Researcher: The target is a VapC family toxin of a type II toxin-antitoxin system from Candidatus Planktophila versatilis.

Target sequence: MLLDSSVLIAILNPEDKHHQIAVDSFSESHRYQFSALSITEVLPAAFKAGTSQAVMGKLLQIATEIIALDSQIAELAASIRVSQGLKTPDAIISASATQTKAQLWTLDAKLAKAHKGARLLA

Starting antibody Fv, numbered sequentially along each chain: VH: QVQLQQSAAELARPGASVKMSCKASGYTSTGLGTHWVKQRPGQGLEWIGYIIFKDGETEYNQNFKDKTTLTADKSSSTAYMQLNSLTSEDSAVYYCARRRKPFPFAYWGQGTLVTVSA VL: DIVLTQSPASLAVSLGQRATISCRASESLLKNGVNTVNWFQQTPGQPPKLLIYGTSALQSGVPARFSGSGSGTDFSLNIHPMEEDDTAMYFCQQKRDGRYTFGGGTKLEIK

This is the structural model for those sequences.
């Protein structure tokens, strides 16, 4: 599965209203991926709070693989921006899931509607 | 709060089998495994494998594939490990452990001592 | 299987000084941007206790005198200043492809 940043934030923050459902969706027998872009989206708050090392440690425990943005994913993301009207971050995440043939998991209803076969967790 | 309660110490003869339990209490994710770890006296830790309550799926350390059988009862939140064809090398403390979502082994049982003697 | 080799096997450190425990992997743990070692403490008669996850992140309730670092094949646990309560066995752990291995352990005690 490829995890959207909204799912990662929910897992990482016990006070998130979706924390429990995000954590309960996990199985240790499954492989989980996220885009390297999600690090860019998740860590700014951690840097401001002085907790970036701890948050990065948690991200490394979640991931089987972190997907780099290469030119192939970037080109696909540009196409998705046009066809689905997604903003660049969501288009990169959608393209990453498509390229790796992973099911996209998200808490964002707009992204779930735009990405065919996505799982909306809440 | 998650607690892992393991079954009592076992005394067994060579060639026998023993089956021990690990009961989870408190809230736990069914998709994270119950792991088993062996520790011989004065020695290091060996990961044996895990079983997942949600679907019964298992993974084994290759060295324990023929020695161990992992099972679970989802309704009682209890994981089981059976040790077969016991030898003196199986005399150890066996721990169960669970990950704290999605982090490494944050919850440990108290251990079950297995003693194999002729 | 990945083998984790800890050194030293035994270490004696004076109160207030620095203890450094090494964990070396038989092959690089960096795979697809993921590189993790966890550290556990075990006092006699007790189950192991998680200290550090994701190479360098402190578990809740672990004192700041514990720190972890490393990448690839070479990882370390640092304790500074050394305190009496730190007398224990220490184990590194890794996960690859759903399977776990532990290092052989390091006995740490007061000199």
């Amino acid at each position: 599965m490829l995890l959207d940043s909204s799912v990662l934030i929910a897992i990482l923050n016990p006070e998130d209203k979706h924390h429990q459902i995000a954590v309960d969706s996990f199985s240790e027998s499954h492989r989980y991926q996220f885009s390297a872009l999600s690090i860019t989206e998740v860590l700014p708050a951690a840097f401001k709070a002085g907790t970036s090392q701890a948050v990065m440690g948690k991200l490394l425990q979640i991931a089987t693989e972190i997907i780099a943005l290469d030119s192939q994913i970037a080109e696909l993301a540009a196409s998705i921006r046009v066809s689905q009207g997604l903003k660049t971050p969501d288009a990169i995440i959608s393209a990453s899931a498509t390229q790796t043939k992973a099911q996209l998991w998200t808490l964002d209803a707009k992204l779930a509607k735009a990405h065919k076969g996505a799982r909306l967790l809440a | 709060q998650v607690q892992l309660q393991q079954s009592a110490a076992e005394l067994a003869r060579p060639g026998a089998s023993v089956k021990m339990s690990c009961k989870a209490s408190g809230y736990t994710s069914t998709g994270l495994g119950t792991h088993w770890v062996k520790q011989r006296p004065g020695q290091g830790l060996e990961w044996i494998g895990y079983i997942i309550f949600k679907d019964g799926e298992t993974e084994y350390n290759q060295n324990f594939k023929d020695k161990t059988t992992l099972t679970a009862d989802k309704s009682s939140s209890t994981a089981y490990m059976q040790l077969n064809s016991l030898t003196s090398e199986d005399s150890a403390v066996y721990y169960c452990a669970r990950r704290r979502k999605p982090f490494p082994f944050a919850y440990w049982g108290q251990g079950t001592l297995v003693t194999v003697s002729a | 299987d990945i083998v984790l080799t800890q050194s030293p096997a035994s270490l004696a450190v004076s109160l207030g000084q620095r203890a450094t425990i090494s964990c070396r992997a038989s092959e690089s743990l960096l795979k697809n941007g993921v590189n993790t070692v966890n550290w556990f403490q075990q006092t006699p008669g007790q189950p192991p206790k998680l200290l550090i996850y994701g190479t360098s992140a402190l578990q809740s309730g672990v004192p700041a005198r514990f720190s972890g670092s490393g990448s690839g094949t070479d990882f370390s646990l640092n304790i500074h200043p050394m305190e009496e309560d730190d007398t224990a066995m220490y184990f590194c752990q890794q996960k690859r492809d759903g399977r776990y291995t532990f290092g052989g352990g390091t006995k740490l005690e007061i000199k």

Modeller: All structures and effects described here come from computational prediction, not measurement.

Researcher: The first variant has heavy-chain mutations H:G31R and H:F103L, plus light-chain L:G54H. H:G31 makes a backbone hydrogen bond with target E28, H:F103 rests against K58, and L:G54 grazes G57, L60 and Q61. Would they tighten or loosen the grip?

Modeller: Loosen it greatly, by prediction. No reliable binding pose emerges. Bulky replacements for two interface glycines may crowd the target, but no single mutation can be blamed.

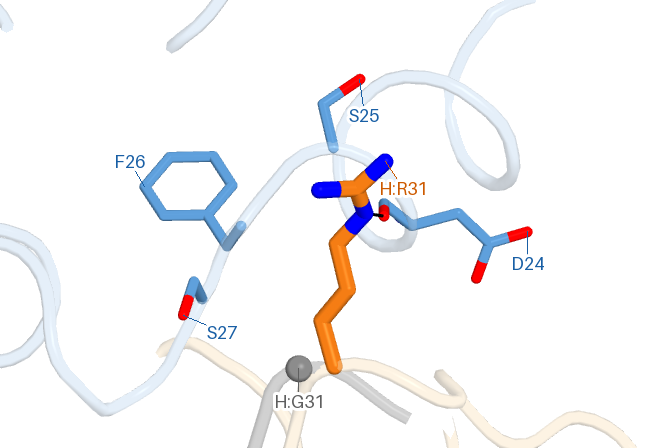
H:G31R beside target D24, S25, F26 and S27, with the old side chain gray, the new one orange and target residues blue. These views use one predicted model apiece and draw its polar contacts as dashes; the discussion ignores those that don't recur across predictions.

Researcher: Judge H:G33Y, H:K101G and L:K95N. The H:G33 backbone hydrogen-bonds to target E28, H:K101 lies against V23, and L:K95 brushes E28. Does binding drop?

Modeller: Yes, predicted binding drops sharply, with no trustworthy placement on the target. Tyrosine may not fit beside E28, and glycine gives up the side chain that reaches V23.

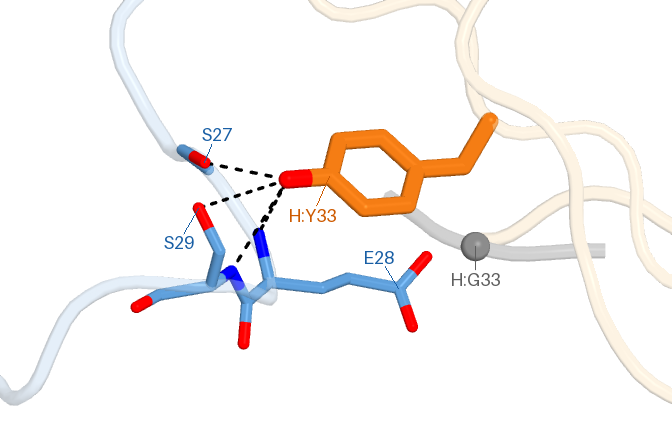
H:G33Y near target S27, E28 and S29.

Researcher: In CDR-H2, H:Y50 skims target E28 and S29, while H:I52 presses against both. Framework residue L:Y53 covers G57, K58 and Q61. Are H:Y50F, H:I52W and L:Y53N together deleterious?

Modeller: Yes, severely so in the prediction, which leaves the pose uncertain. Tryptophan might crowd the E28 loop, or asparagine might cover too little of the Q61 helix.

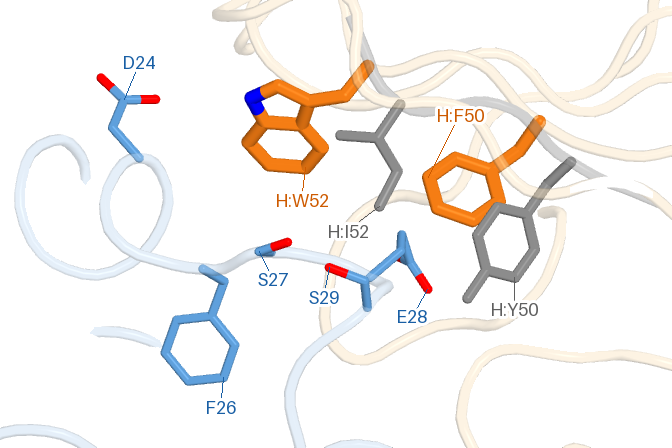
H:I52W and H:Y50F near target D24, F26, S27, E28 and S29.

Researcher: Take H:I52S alone, replacing the isoleucine against target E28 and S29. Does it gain or lose affinity compared with the running best, still the starting design?

Modeller: It loses predicted affinity. Serine keeps no consistent contact, and H:G31, H:G33 and H:H35 all lose their hydrogen bonds to E28. A branched, nonpolar side chain probably helps seat that glutamate among its partners.

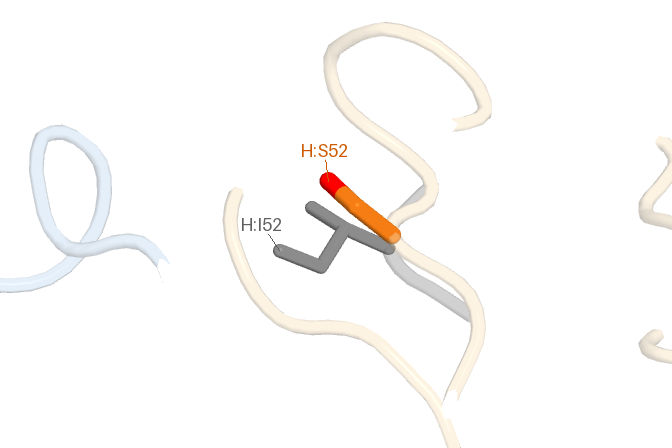
H:I52S, with the old binder overlaid on the new pose and no target residue close enough to draw.

Researcher: H:E57 hydrogen-bonds to target S29. In CDR-L1, L:G33 only grazes L60 and I66, and L:T36 sits against L60. Do H:E57K, L:G33M and L:T36N make the binder stickier?

Modeller: Yes, stickier as modelled, so all three enter the running best. H:K57 still touches S29, without the hydrogen bond. L:M33 reaches target A36, I66 and A68, a nonpolar patch suited to flexible methionine, and L:N36 hydrogen-bonds to Q61. Lysine may also suit the nearby acidic E28, but the credit is shared.

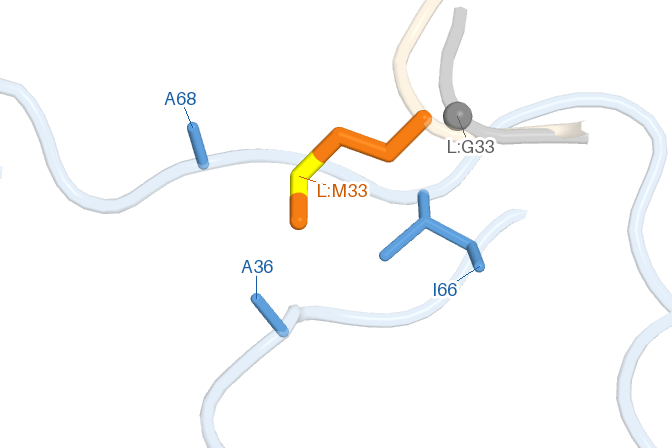
L:G33M with target A36, I66 and A68.

Researcher: H:G31 has its backbone bond to target E28. H:R99 forms a salt bridge with E28 and bonds to the Q61 backbone, while L:A57 skims Q53, A54 and G57. Would H:G31Y, H:R99Y and L:A57V tighten or loosen the grip?

Modeller: The predicted grip is far looser, and no dependable pose is found. Tyrosine cannot replace arginine's charge pairing with E28, a plausible cause, although the other mutations may contribute.

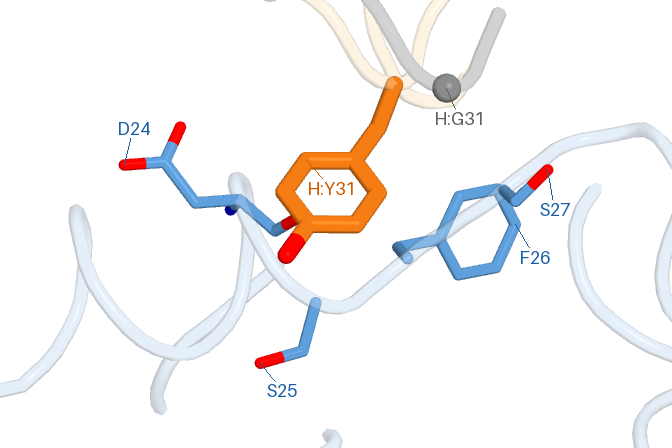
H:G31Y near target D24, S25, F26 and S27.

Researcher: Judge H:Y27K, H:I52V and L:N32L. H:Y27 hydrogen-bonds to target Q20 and D24, H:I52 leans on E28 and S29, and L:N32 bonds to E65 and, backbone to backbone, to I66. Does binding drop?

Modeller: No, predicted binding climbs, and this becomes the running best. H:K27 just brushes Q20, and H:V52 lightly touches S27 through S29. L:L32 lies against E65 and keeps the I66 backbone bond. Elsewhere, H:D55 gains a hydrogen bond to S29, H:F103 reaches I62 and L:V34 reaches A63, while H:K101 leaves V23. The mutated residues themselves lose bonds, so the benefit may come from their neighbours settling differently.

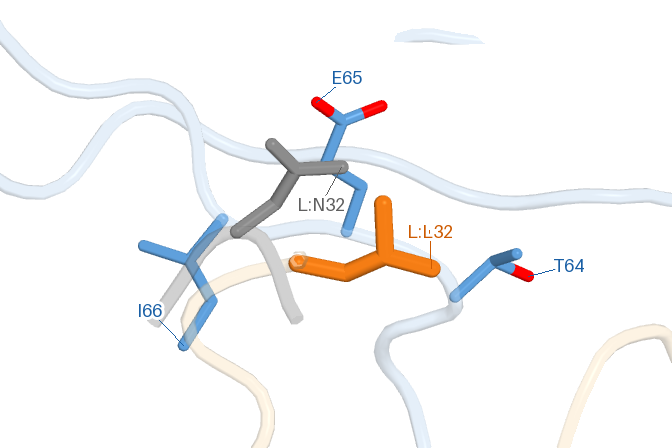
L:N32L beside target T64, E65 and I66.

Researcher: L:Y53 lies across target G57, K58 and Q61, L:S56 brushes Q53, and L:G98 has no consistent contact. Is combining L:Y53F, L:S56F and L:G98A deleterious?

Modeller: Yes, it is predicted to be very harmful. The mutated positions keep much the same contacts, so those do not explain it. The losses appear in CDR-L1, where L:L32 and L:M33 let go of I66 and L:V34 leaves A63.

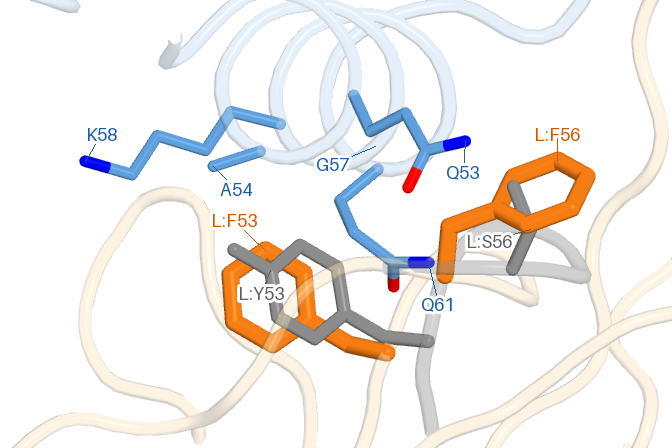
L:Y53F and L:S56F near target Q53, A54, G57, K58 and Q61.

Researcher: Now L:Y53L alone, replacing the ring over target G57, K58 and Q61. Does the variant gain or lose affinity?

Modeller: It loses much of its predicted affinity. Leucine reaches only K58 and the pose shifts. Some contacts form elsewhere, but H:L32 leaves F26 and H:K54 loses its bond to the D24 backbone. Tyrosine's flat ring probably fits the helix surface at tiny G57, helping orient the antibody.

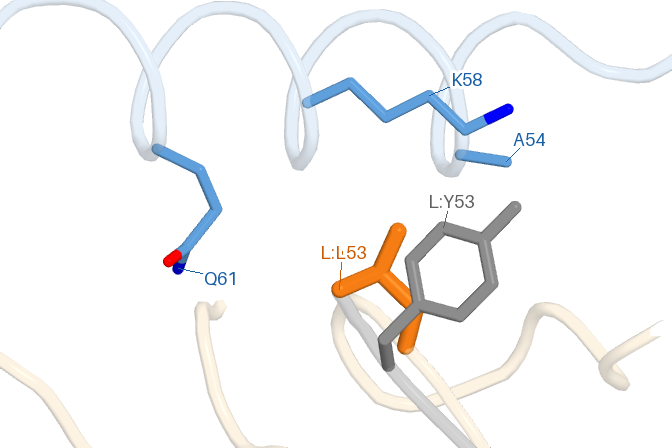
L:Y53L near target A54, K58 and Q61, with the old binder overlaid on the new pose.

Researcher: H:Y50 bonds to the target's E28 backbone, H:F103 nestles among I11, L12, K58 and I62, and L:N38 hydrogen-bonds to Q61. Do H:Y50K, H:F103Q and L:N38S make the binder stickier?

Modeller: No, much less sticky in the prediction. H:K50 keeps the E28 bond, but H:Q103 and L:S38 merely graze Q61, and CDR-L1 loses contacts with I66. Polar glutamine likely suits that greasy patch poorly, and serine may be too short to bond with Q61.

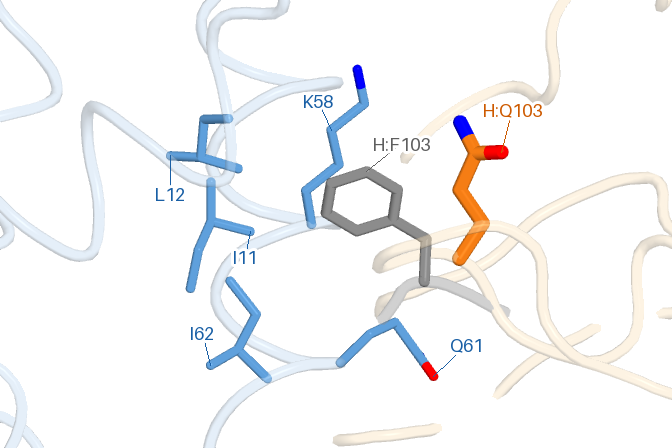
H:F103Q with target I11, L12, K58, Q61 and I62.

Researcher: H:S29 brushes target V23, H:P104 rests on Q61, and L:Y53 spans G57, K58 and Q61. Would H:S29G, H:P104G and L:Y53P tighten or loosen the grip?

Modeller: Loosen it drastically, by prediction, with no convincing pose. Two rings against Q61 disappear together. Glycine may also make CDR-H3 floppier, and proline could distort the light-chain backbone.

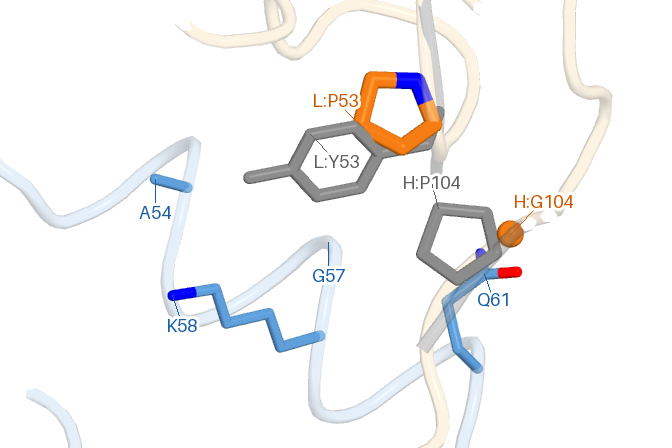
L:Y53P and H:P104G near target A54, G57, K58 and Q61, with the variant overlaid on the earlier design's pose.

Researcher: Judge H:G31L, L:N38I and L:Y100F. H:G31 and L:Y100 hydrogen-bond to target E28, and L:N38 to Q61. Does binding drop?

Modeller: Yes, computed binding falls steeply. H:L31 has no lasting contact, L:F100 only skims E28, and L:I38 touches Q61 without bonding. H:D55 and H:R99 also lose hydrogen bonds to S29 and Q61. New packing around E28 apparently cannot replace the polar partners.

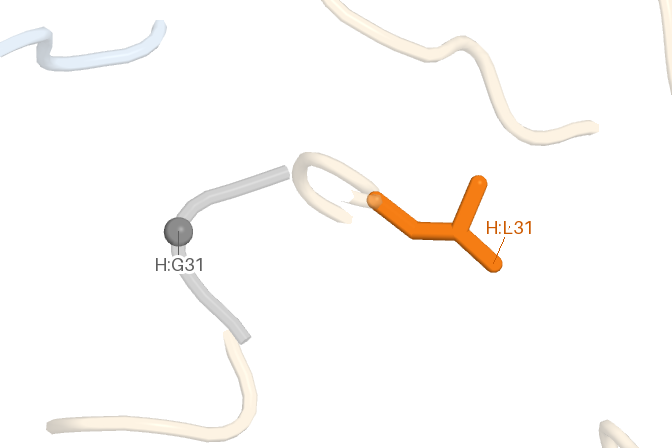
H:G31L, with the old binder overlaid on the new pose and no target residue within drawing range.

Researcher: In the running best, H:K101 of CDR-H3 touches and hydrogen-bonds to target H19. Is H:K101F deleterious?

Modeller: No, it is predicted to be advantageous, and it joins the running best. The ring settles among target I11, V23, F26 and I62. Its neighbours adjust: H:P102 trades F26 for K58, and H:F103 leaves L12 and I62. Burying phenylalanine in this hydrophobic pocket probably outweighs the lost hydrogen bond.

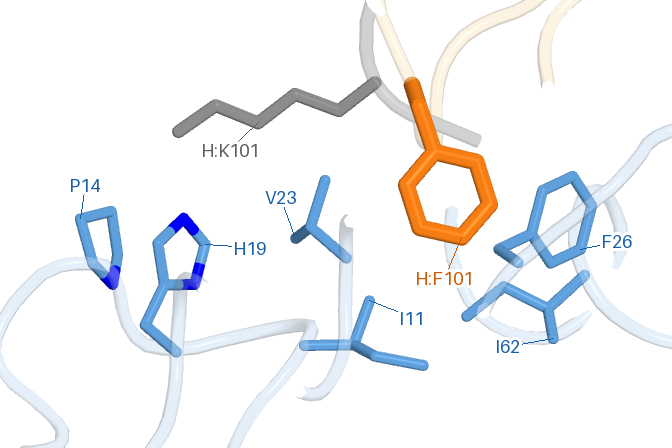
H:K101F with target I11, P14, H19, V23, F26 and I62.

Researcher: L:G54 in CDR-L2 lightly touches target G57, L60 and Q61. Does L:G54F gain or lose affinity against the running best?

Modeller: It loses predicted affinity, by a wide margin. The ring contacts G57, K58 and Q61, but H:R99 and H:P104 lose Q61, and H:P102 loses I62. The added bulk seems to wedge the helix away from CDR-H3, which would also fit the earlier variant with histidine here.

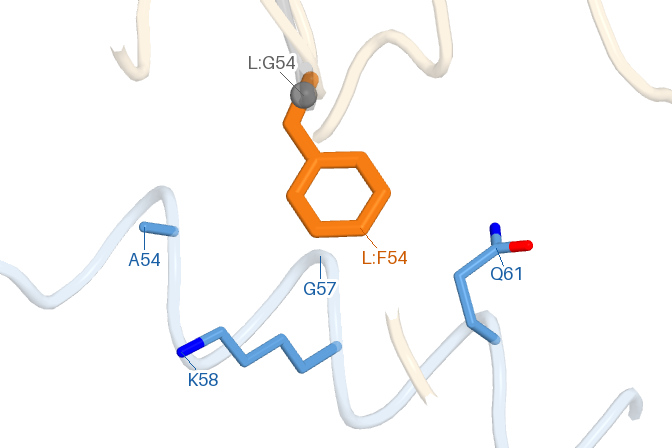
L:G54F near target A54, G57, K58 and Q61, with the old binder overlaid on the new pose.

Researcher: H:G31 and L:Y100 bond to target E28, while H:V52 skims S27 through S29. Do H:G31L, H:V52I and L:Y100H make the binder stickier?

Modeller: No, far less sticky as modelled. H:I52 rests against E28, but H:L31 and L:H100 hold no consistent contact, and H:D55 loses its S29 bond. Isoleucine was accommodated in earlier designs, so the two lost E28 bonds are the likelier cause.

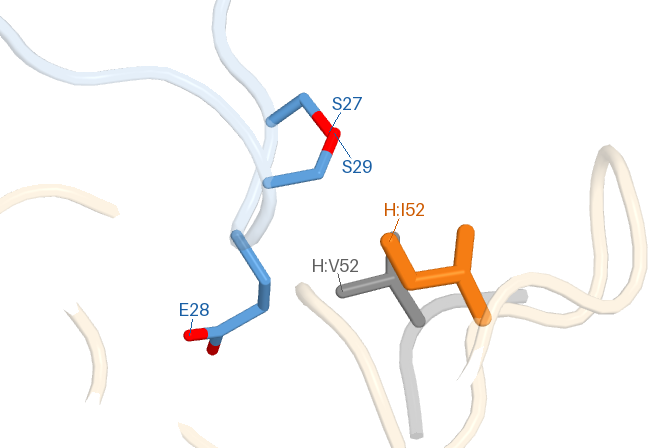
H:V52I beside target S27, E28 and S29.

Researcher: H:L32 lies against target F26 and E28, H:P102 against K58 and I62, and L:A57 brushes Q53, A54 and G57. Would H:L32P, H:P102L and L:A57G tighten or loosen the grip?

Modeller: Loosen it, according to the prediction. H:L102 adds I11, but H:P32 keeps only F26 and L:G57 has no stable contact. H:Y50 loses its E28 bond, and L:L32 releases E65 and I66. Adding one proline and removing another may reshape both heavy-chain loops.

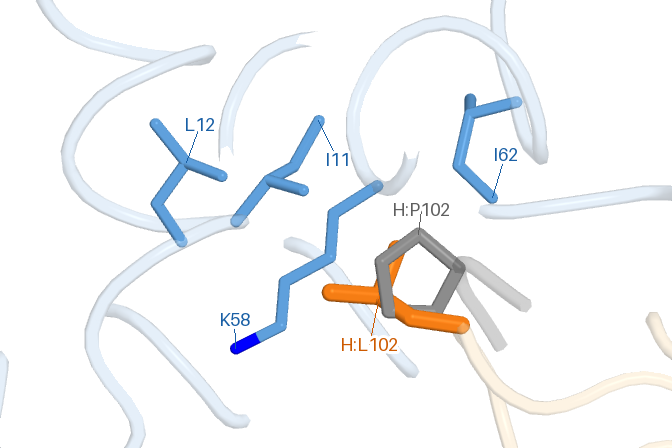
H:P102L with target I11, L12, K58 and I62.

Researcher: Which design is best overall?

Modeller: The one carrying H:Y27K, H:I52V, H:E57K, H:K101F, L:N32L, L:G33M and L:T36N. It is predicted to bind far better than the start, with a confidently modelled interface.

Final sequence: VH: QVQLQQSAAELARPGASVKMSCKASGKTSTGLGTHWVKQRPGQGLEWIGYIVFKDGKTEYNQNFKDKTTLTADKSSSTAYMQLNSLTSEDSAVYYCARRRFPFPFAYWGQGTLVTVSA VL: DIVLTQSPASLAVSLGQRATISCRASESLLKLMVNNVNWFQQTPGQPPKLLIYGTSALQSGVPARFSGSGSGTDFSLNIHPMEEDDTAMYFCQQKRDGRYTFGGGTKLEIK

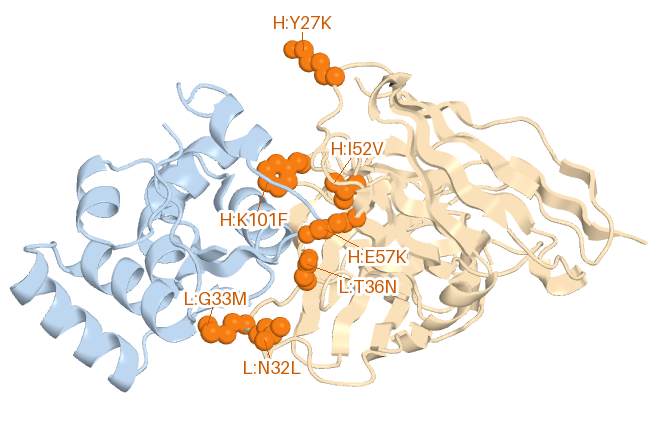
The whole final complex, with the target pale blue, the binder pale orange and side chains that differ from the start as orange spheres.

Researcher: What does this target want from a binder?

Modeller: The predictions favor surrounding target E28 with polar partners: the H:R99 salt bridge, hydrogen bonds from H:H35, H:Y50 and L:Y100, and the backbones of H:G31 and H:G33. Branched valine or isoleucine suits H:52 beside them. Nearby, H:D55 bonds to S29 and L:D97 pairs with R31.

They also favor phenylalanine at H:101 for the pocket of target I11, V23, F26 and I62. Along the Q61 helix, the preferred arrangement has H:P102, H:F103, H:P104 and L:Y53 supplying rings, L:N36 and L:N38 supplying amides, and L:G54 leaving room. Nonpolar L:L32, L:M33 and L:V34 cover the stretch from A63 to A68, with a backbone bond to I66.

The clearest things to avoid, each predicted from a single mutation, are serine at H:52, leucine at L:53 and a bulky ring at L:54. Enlarging H:G31 or H:G33, or removing polar partners of E28 and Q61, also looks unfavorable, though that evidence comes only from combined mutations.